Client: The site on MqsR, from Pseudomonadota, sets acidic and basic side chains beside aromatic and aliphatic ones, across helix and loop. How does an antibody Fv satisfy charged and greasy neighbours at once?

The target: MEKRSAHYDLDDIKDVVARLGIRAFTRSSIDGGAEMGLASREMIAVVLGVERGMFYKSMTTYQDHKVWQDVYHVPTRAGPAYVKFTLRSSGSVVISFKRL

The starting Fv: VH: QVQLVQSGAEVKKPGASVKVSCKASGYSLTNDNVHWVRQAPGQGLEWMGRINFRLYVIKYAPRLQDRVTMTRDTSTSTVYMELSSLRSEDTAVYYCARTSAYPSDDAKEKFYWGQGTTVTVSS VL: DVVMTQSPLSLPVTLGQPASISCKSSQSLLDGNGDNDLNWFQQRPGQSPRRLIYKASNRASGVPDRFSGSGSGTDFTLKISRVEAEDVGVYYCMQDVQFPYTFGQGTRLEIK

Structure prediction before any mutation:
């Protein structure tokens, strides 16, 4: 399923990232940002700078139509990034960070 | 039906602390914001803060942030509000209230309140 | 902080007649989506508050259609088309556009 409004409060997501730093990122999101040439500190700063106007869509997975994932298109010094937020059981909230 | 059940009334002396619980009955608070609002006798409502239960993100009213602490227990679907360094002006009924944590949900049209907890601070 | 000012503070009304309560904010309550983040609550004597109106004009589930909200920006109104005995209580507006959330002082509605 898809919707055109964010499912998660962006300011609350950013507060989690501020609190946890790189631990808020999944391994795949860290790898994706590194593939863009961004250091961990830069990835954190990019997420903390996300604005509501950068929102693209929210969507669910085939496995659980109740788990929403918010997608933002976010400018970075290395080009635009596809950034995706949800809450994992691990406490991670950034589950994709990769070249758009 | 959603029910928020709060802990019982408390009588405290100035300088003490009080911890009020707010427990959801029959469902999980996982996708909720829980607010704390107090009302002094014969007075209006004052918002104290709110906790995003799932993300564990807390916003405090600046006037109270040095004395209020909110916590959660995920296993019991319970939120706690602790107010320290109590003064006589903290005498009030303390309410918890829940809304959806999702900004896009129509569930924001509902704002469910607990029954209130009377806290009396007297010397 | 956003200051919320209600008028009147006391509102005696004849049963069956309309009532109107004003709420003014010290700054605009428009959010980034163009919604007015203004709520109306009712507190009956001895009870917890309940939400009547959200986003300035939407009635909450289970709220009678004699209650309506209107306004935008900084000026908002709650109307009761025909006051009933169960409408006695205190009415509060609240903004939730920015932290800290703030309430008006309340308007006591009484049947005269």
């Amino acid at each position: 399923m898809e919707k055109r409004s964010a499912h998660y409060d962006l300011d609350d997501i950013k507060d989690v990232v501020a609190r946890l730093g790189i631990r808020a990122f999944t391994r795949s999101s860290i790898d994706g940002g590194a593939e863009m040439g961004l250091a961990s500190r830069e990835m954190i700063a990019v997420v903390l700078g996300v604005e509501r106007g950068m929102f693209y869509k929210s969507m669910t997975t085939y496995q659980d139509h109740k788990v929403w994932q918010d997608v933002y298109h976010v400018p970075t010094r290395a080009g635009p990034a596809y950034v995706k937020f949800t809450l994992r059981s691990s406490g991670s909230v950034v589950i994709s960070f990769k070249r758009l | 039906q959603v029910q928020l059940v709060q802990s019982g009334a408390e009588v405290k002396k100035p300088g003490a602390s009080v911890k009020v619980s707010c427990k959801a009955s029959g469902y999980s608070l996982t996708n909720d914001n829980v607010h704390w609002v107090r009302q002094a006798p014969g007075q209006g409502l004052e918002w104290m803060g709110r906790i995003n239960f799932r993300l564990y993100v807390i916003k405090y009213a600046p006037r109270l942030q040095d004395r209020v602490t909110m916590t959660r227990d995920t296993s019991t679907s319970t939120v706690y509000m602790e107010l320290s360094s109590l003064r006589s002006e903290d005498t009030a009924v303390y309410y918890c209230a829940r809304t959806s944590a999702y900004p896009s949900d129509d569930a924001k049209e509902k704002f469910y309140w607990g029954q209130g907890t009377t806290v009396t601070v007297s010397s | 902080d956003v200051v919320m000012t209600q008028s009147p503070l006391s509102l005696p009304v004849t049963l069956g007649q309309p009532a109107s309560i004003s709420c003014k904010s010290s700054q605009s309550l428009l959010d980034g989506n163009g919604d007015n983040d203004l709520n109306w609550f009712q507190q009956r004597p001895g009870q917890s508050p309940r939400r009547l109106i959200y986003k300035a004009s939407n009635r909450a589930s289970g709220v009678p259609d004699r209650f309506s909200g209107s306004g935008s920006g900084t000026d908002f109104t709650l109307k009761i088309s025909r006051v009933e005995a169960e409408d006695v209580g205190v009415y509060y507006c609240m903004q939730d556009v920015q932290f800290p959330y703030t309430f008006g002082q309340g308007t006591r509605l009484e049947i005269k």

Consultant: Each variant is compared with the parent sequence, the best so far. All structures and binding effects are computed predictions, not measurements. Numbering runs sequentially along each chain, and heavy and light denote the antibody's chains.

Client: Would a variant with lysine in place of heavy Asn52, aspartate in place of heavy Tyr56 and methionine in place of heavy Ser104 beat the parent sequence?

Consultant: Probably not; it is predicted to fall far short. Heavy Asn52 hydrogen-bonds to target Asp12, heavy Tyr56 grazes target Arg19, and heavy Ser104 hydrogen-bonds to target Lys3 and the Ala6 backbone. The variant has no reliable placement, so disrupted hydrogen bonding is only a possible cause.

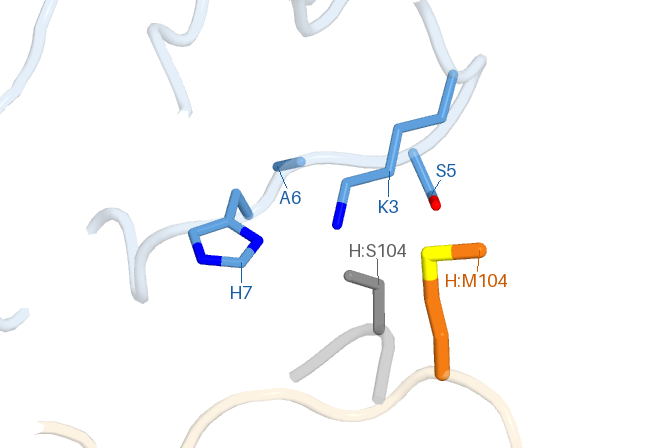
Methionine in place of heavy Ser104, overlaid on the parent pose near target Lys3 and Ala6, with the old side chain gray, the new orange and the target blue. The close-ups each come from a single predicted structure, whose polar contacts are dashed; only those that persist from model to model count as bonds in the text.

Client: Would ordering aspartate in place of heavy Asn52 and serine in place of heavy Pro103 give me a better binder?

Consultant: No, a far worse one is predicted, with an uncertain pose. Aspartate would plausibly repel target Asp12, while serine removes the ring resting against target His7, Tyr8 and Asp9.

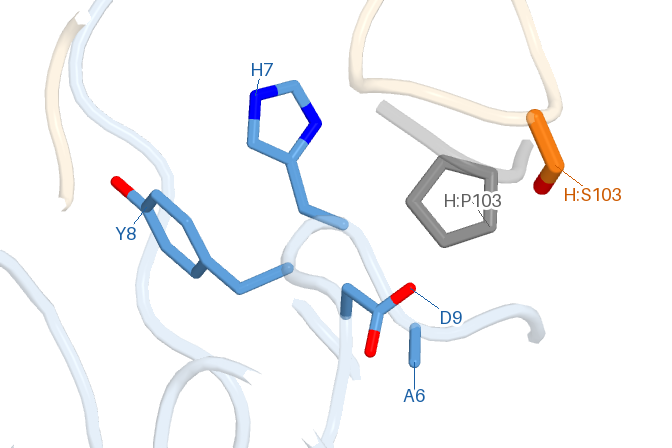
Serine in place of heavy Pro103, overlaid on the parent pose beside target His7, Tyr8 and Asp9.

Client: Is leucine in place of heavy Tyr56, with threonine in place of heavy Ser104, expected to enhance or reduce affinity?

Consultant: It is expected to reduce it greatly. The old contacts explain little, since the tyrosine only brushes target Arg19 and threonine keeps a hydroxyl for target Lys3. No dependable new contacts emerge.

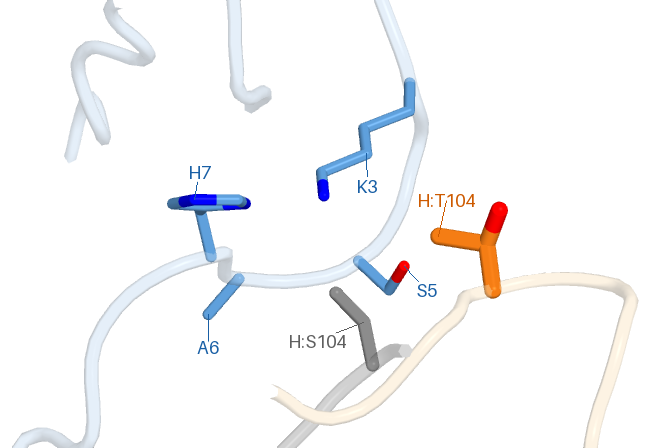
Threonine in place of heavy Ser104, overlaid on the parent pose near target Lys3 and Ala6.

Client: Which way does binding move with phenylalanine in place of heavy Arg54 and asparagine in place of heavy Lys59?

Consultant: Sharply downward, in the prediction. The arginine lies against target Leu87, and the lysine forms a salt bridge with target Asp15. The new arrangement is unresolved, but neutral asparagine cannot keep that charge pair, which may contribute.

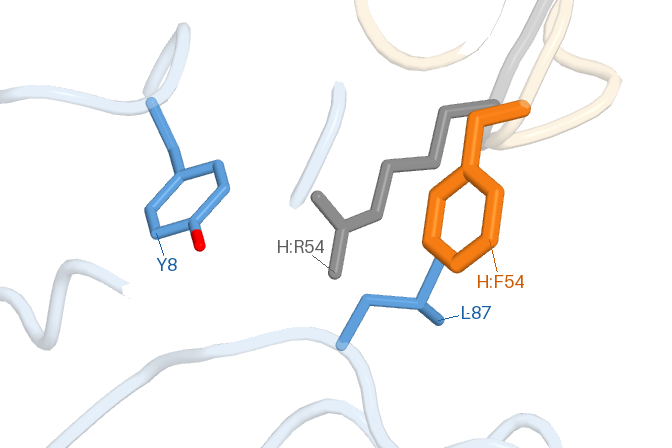
Phenylalanine in place of heavy Arg54, overlaid on the parent pose near target Tyr8 and Leu87.

Client: Does phenylalanine in place of heavy Leu55, with threonine in place of heavy Val57, undermine what the parent sequence does well?

Consultant: Yes, modelled binding suffers badly, and no convincing pose remains. The leucine nestles against target Asp12, Ile13 and Leu87, the valine against target Asp12 and Asp15. A bulkier ring or an added hydroxyl might spoil that fit.

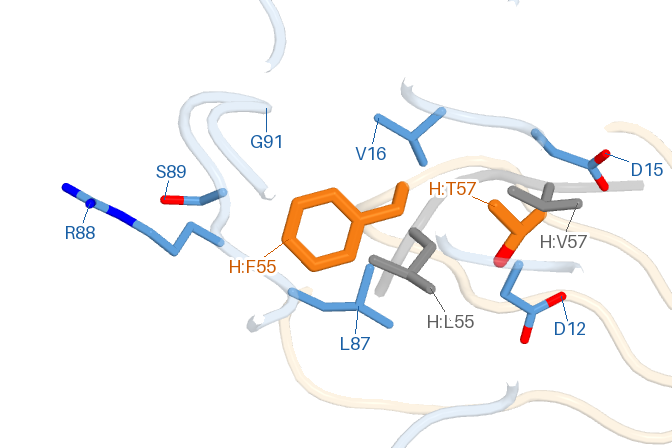
Phenylalanine and threonine in place of heavy Leu55 and Val57, near target Asp12, Asp15 and Leu87.

Client: Should I avoid glycine in place of heavy Leu55 with serine in place of heavy Asp105?

Consultant: Yes, predicted binding drops steeply, leaving the docking unclear. Heavy Asp105 only skims target Lys3 and His7, so I suspect the loss of leucine's nonpolar surface, though neither replacement is isolated.

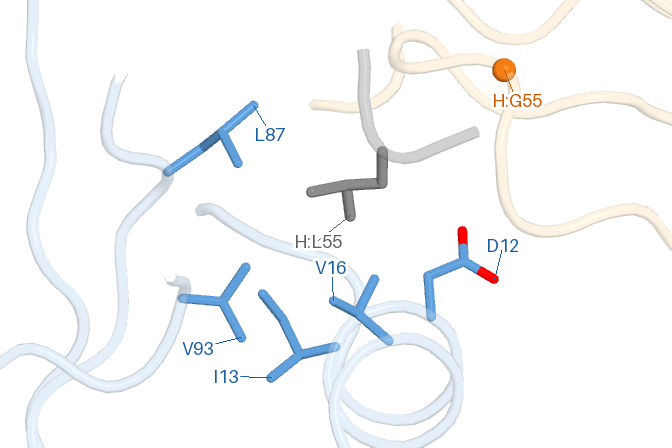
Glycine in place of heavy Leu55, overlaid on the parent pose near target Asp12, Ile13 and Leu87.

Client: If built, would lysine in place of heavy Asn52 with isoleucine in place of heavy Leu55 beat the parent sequence?

Consultant: Probably not; it is expected to trail far behind. With no trustworthy pose, I can only infer that lysine is too long for asparagine's spot beside target Asp12, or that isoleucine's branching fits poorly near target Leu87.

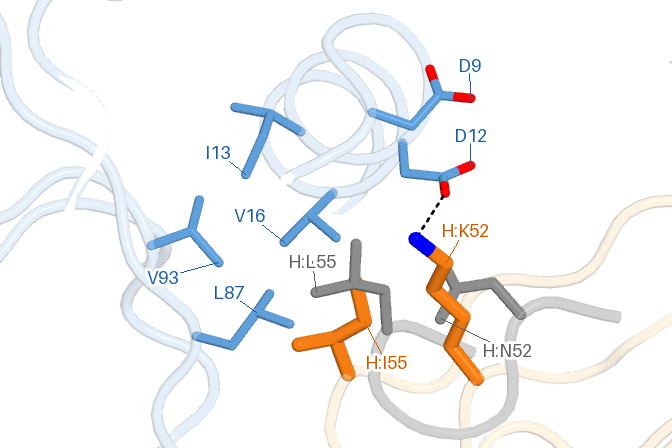
Lysine and isoleucine in place of heavy Asn52 and Leu55, near target Asp12 and Leu87.

Client: Would ordering tyrosine in place of heavy Arg50 and methionine in place of heavy Arg54 get me a better binder?

Consultant: No, the prediction is a much worse one, without a settled pose. Tyrosine cannot keep the salt bridge to target Asp12, and methionine changes the side chain touching target Leu87. Shedding positive charge near this acidic stretch may be costly.

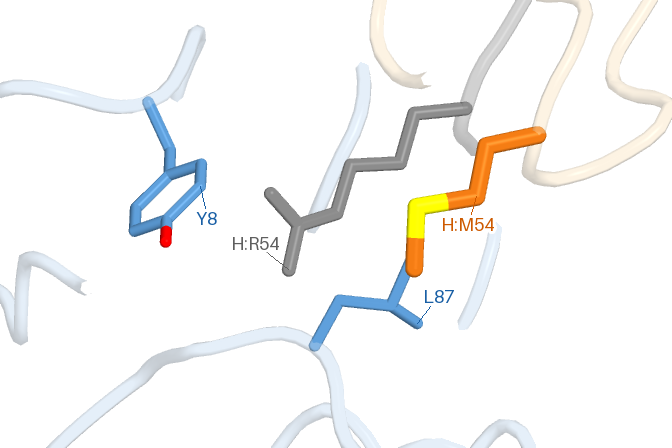
Methionine in place of heavy Arg54, overlaid on the parent pose near target Tyr8 and Leu87.

Client: Is histidine in place of heavy Asn52, with tyrosine in place of heavy Leu55, expected to enhance or reduce affinity?

Consultant: A large reduction is expected. Both replacements put rings where smaller side chains meet target Asp12, so crowding is plausible, though the new contacts cannot be assigned.

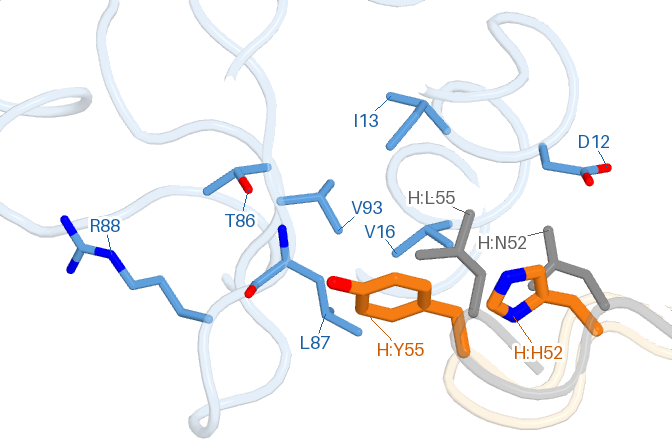
Histidine and tyrosine in place of heavy Asn52 and Leu55, overlaid on the parent pose near target Asp12 and Leu87.

Client: Where does binding go with leucine in place of heavy Asn33, isoleucine in place of heavy Pro103 and aspartate in place of light Tyr101?

Consultant: Far upward, as modelled, and this becomes the parent sequence. Where proline rests against target His7, heavy Ile103 makes a backbone-to-backbone hydrogen bond with it, perhaps because isoleucine has the amide hydrogen that proline lacks. Heavy Leu33 gains a faint touch on target Asp12, light position 101 has no steady contact either way, and heavy Leu55 loses target Ile13. The new bond is an attractive explanation, but the replacements arrive together.

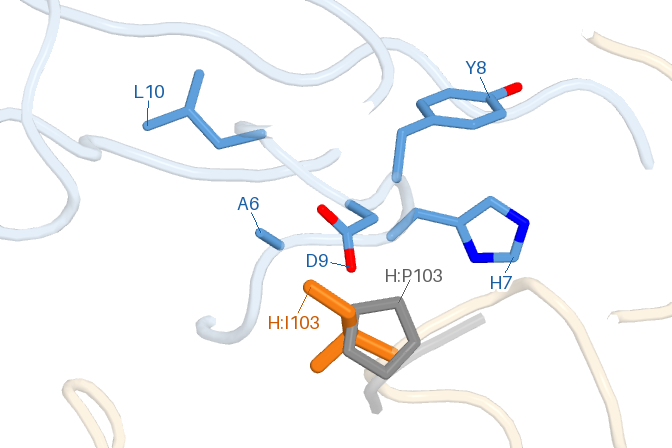
Isoleucine in place of heavy Pro103, beside target Ala6, His7, Tyr8 and Asp9.

Client: Does phenylalanine in place of heavy Tyr102, with tyrosine in place of light Asp101, undermine that parent sequence?

Consultant: No, it builds on it with better predicted binding, and both carry forward. Either ring at heavy 102 lies against target His7 and Tyr8, suggesting the hydroxyl is dispensable. The restored light Tyr101 makes no lasting contact, so the contacts leave the gain unexplained.

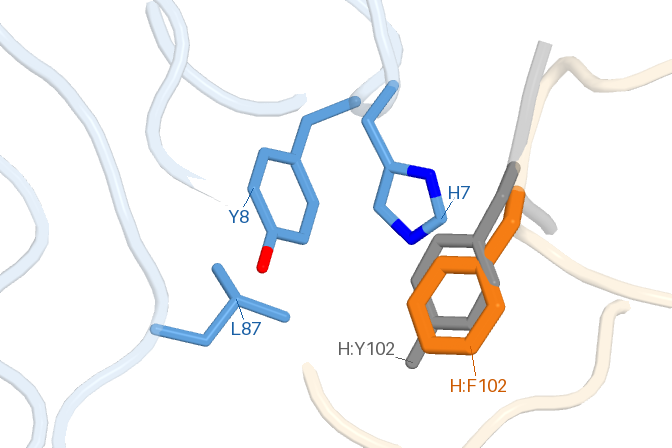
Phenylalanine in place of heavy Tyr102, near target His7, Tyr8 and Leu87.

Client: Should I avoid aspartate in place of heavy Ser104 with glutamine in place of heavy Asp105?

Consultant: No, the pair boosts computed binding and joins the parent sequence. The serine by now only grazes target Lys3. Heavy Asp104 forms a salt bridge with that lysine and also touches and hydrogen-bonds to target His7. Heavy position 105 has no steady contact before or after, so the carboxylate at 104 seems the likelier contributor.

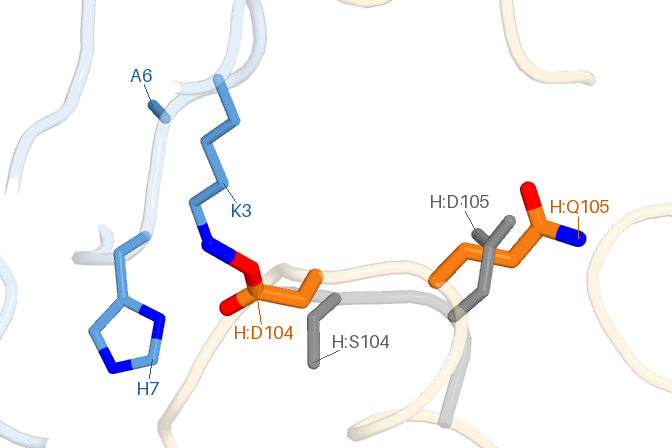
Aspartate and glutamine in place of heavy Ser104 and Asp105, near target Lys3 and His7.

Client: Would a variant with tyrosine in place of heavy Phe102 and serine in place of heavy Asp104 beat the parent sequence?

Consultant: Probably not; it is predicted to fall far short. The ring still meets target His7 and Tyr8, but serine gives up aspartate's bonds and merely brushes target Lys3. Heavy Arg50 also loses a salt bridge to target Asp9. This round supports a role for heavy Asp104 without isolating it.

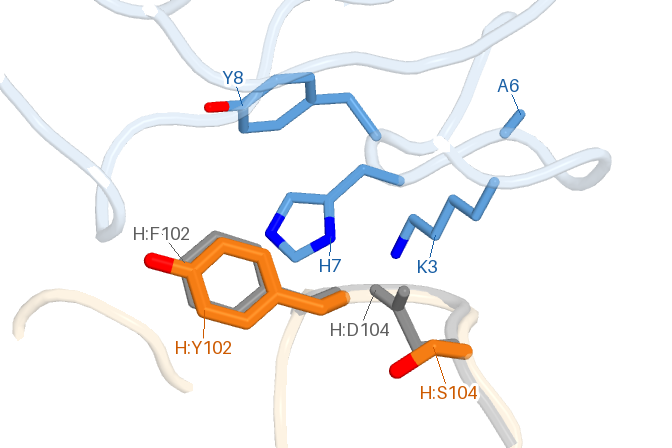
Tyrosine and serine in place of heavy Phe102 and Asp104, near target Lys3, His7 and Tyr8.

Client: Would ordering asparagine in place of heavy Lys59 and leucine in place of heavy Phe102 improve on what I have?

Consultant: No, expect a far worse binder, with no credible pose. It removes the charge paired with target Asp15 and the flat ring against target His7 and Tyr8. Either loss could matter.

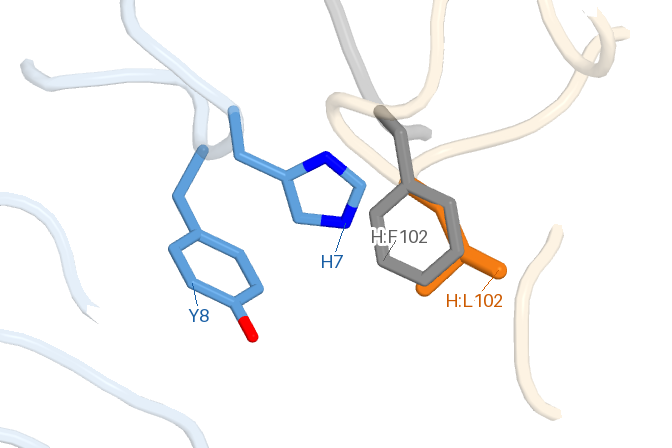
Leucine in place of heavy Phe102, overlaid on the parent pose beside target His7 and Tyr8.

Client: Is phenylalanine in place of heavy Leu33, with serine in place of heavy Arg50, expected to enhance or reduce affinity?

Consultant: It is expected to reduce it severely. Serine cannot replace arginine's salt bridges to target Asp9 and Asp12, and phenylalanine might crowd the latter, which leucine just reaches. The variant's own geometry is uncertain.

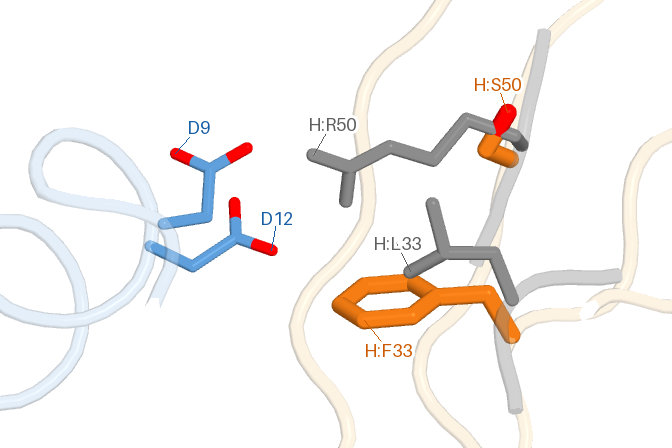
Phenylalanine and serine in place of heavy Leu33 and Arg50, overlaid on the parent pose near target Asp9 and Asp12.

Client: Which design ranks highest overall?

Consultant: The one carrying heavy Leu33, Phe102, Ile103, Asp104 and Gln105, with the starting light chain. It is predicted to bind far better than the start, through a confidently modelled interface.

Its sequence: VH: QVQLVQSGAEVKKPGASVKVSCKASGYSLTNDLVHWVRQAPGQGLEWMGRINFRLYVIKYAPRLQDRVTMTRDTSTSTVYMELSSLRSEDTAVYYCARTSAFIDQDAKEKFYWGQGTTVTVSS VL: DVVMTQSPLSLPVTLGQPASISCKSSQSLLDGNGDNDLNWFQQRPGQSPRRLIYKASNRASGVPDRFSGSGSGTDFTLKISRVEAEDVGVYYCMQDVQFPYTFGQGTRLEIK

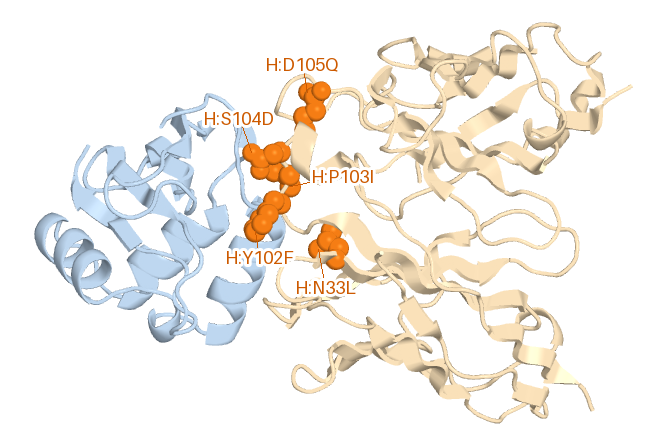
The whole final complex, target pale blue and binder pale orange, with side chains that differ from the start as orange spheres.

Client: What does this target want from a binder?

Consultant: The predictions favor positive charge facing its aspartates: heavy Arg50 for target Asp9 and Asp12, and heavy Lys59 for target Asp15, with the small neutral amide of heavy Asn52 hydrogen-bonding to target Asp12. Aliphatic side chains cover the adjoining surface, heavy Leu55 against target Asp12, Val16 and Leu87, and heavy Val57 against target Asp12 and Asp15. Heavy Arg54 leans on target Leu87 and bonds to its backbone, while the backbone at heavy 55 and 56 engages target Arg19.

Along the target's N-terminal loop, they favor an aromatic ring at heavy 102 against target His7 and Tyr8, a nonpolar residue at heavy 103 whose backbone can bond to target His7, and a carboxylate at heavy 104 for target Lys3.

They argue against removing those charges, putting charge or bulk at heavy 52, or reshaping heavy Leu55. Every round combines replacements, so each single-position preference remains an inference.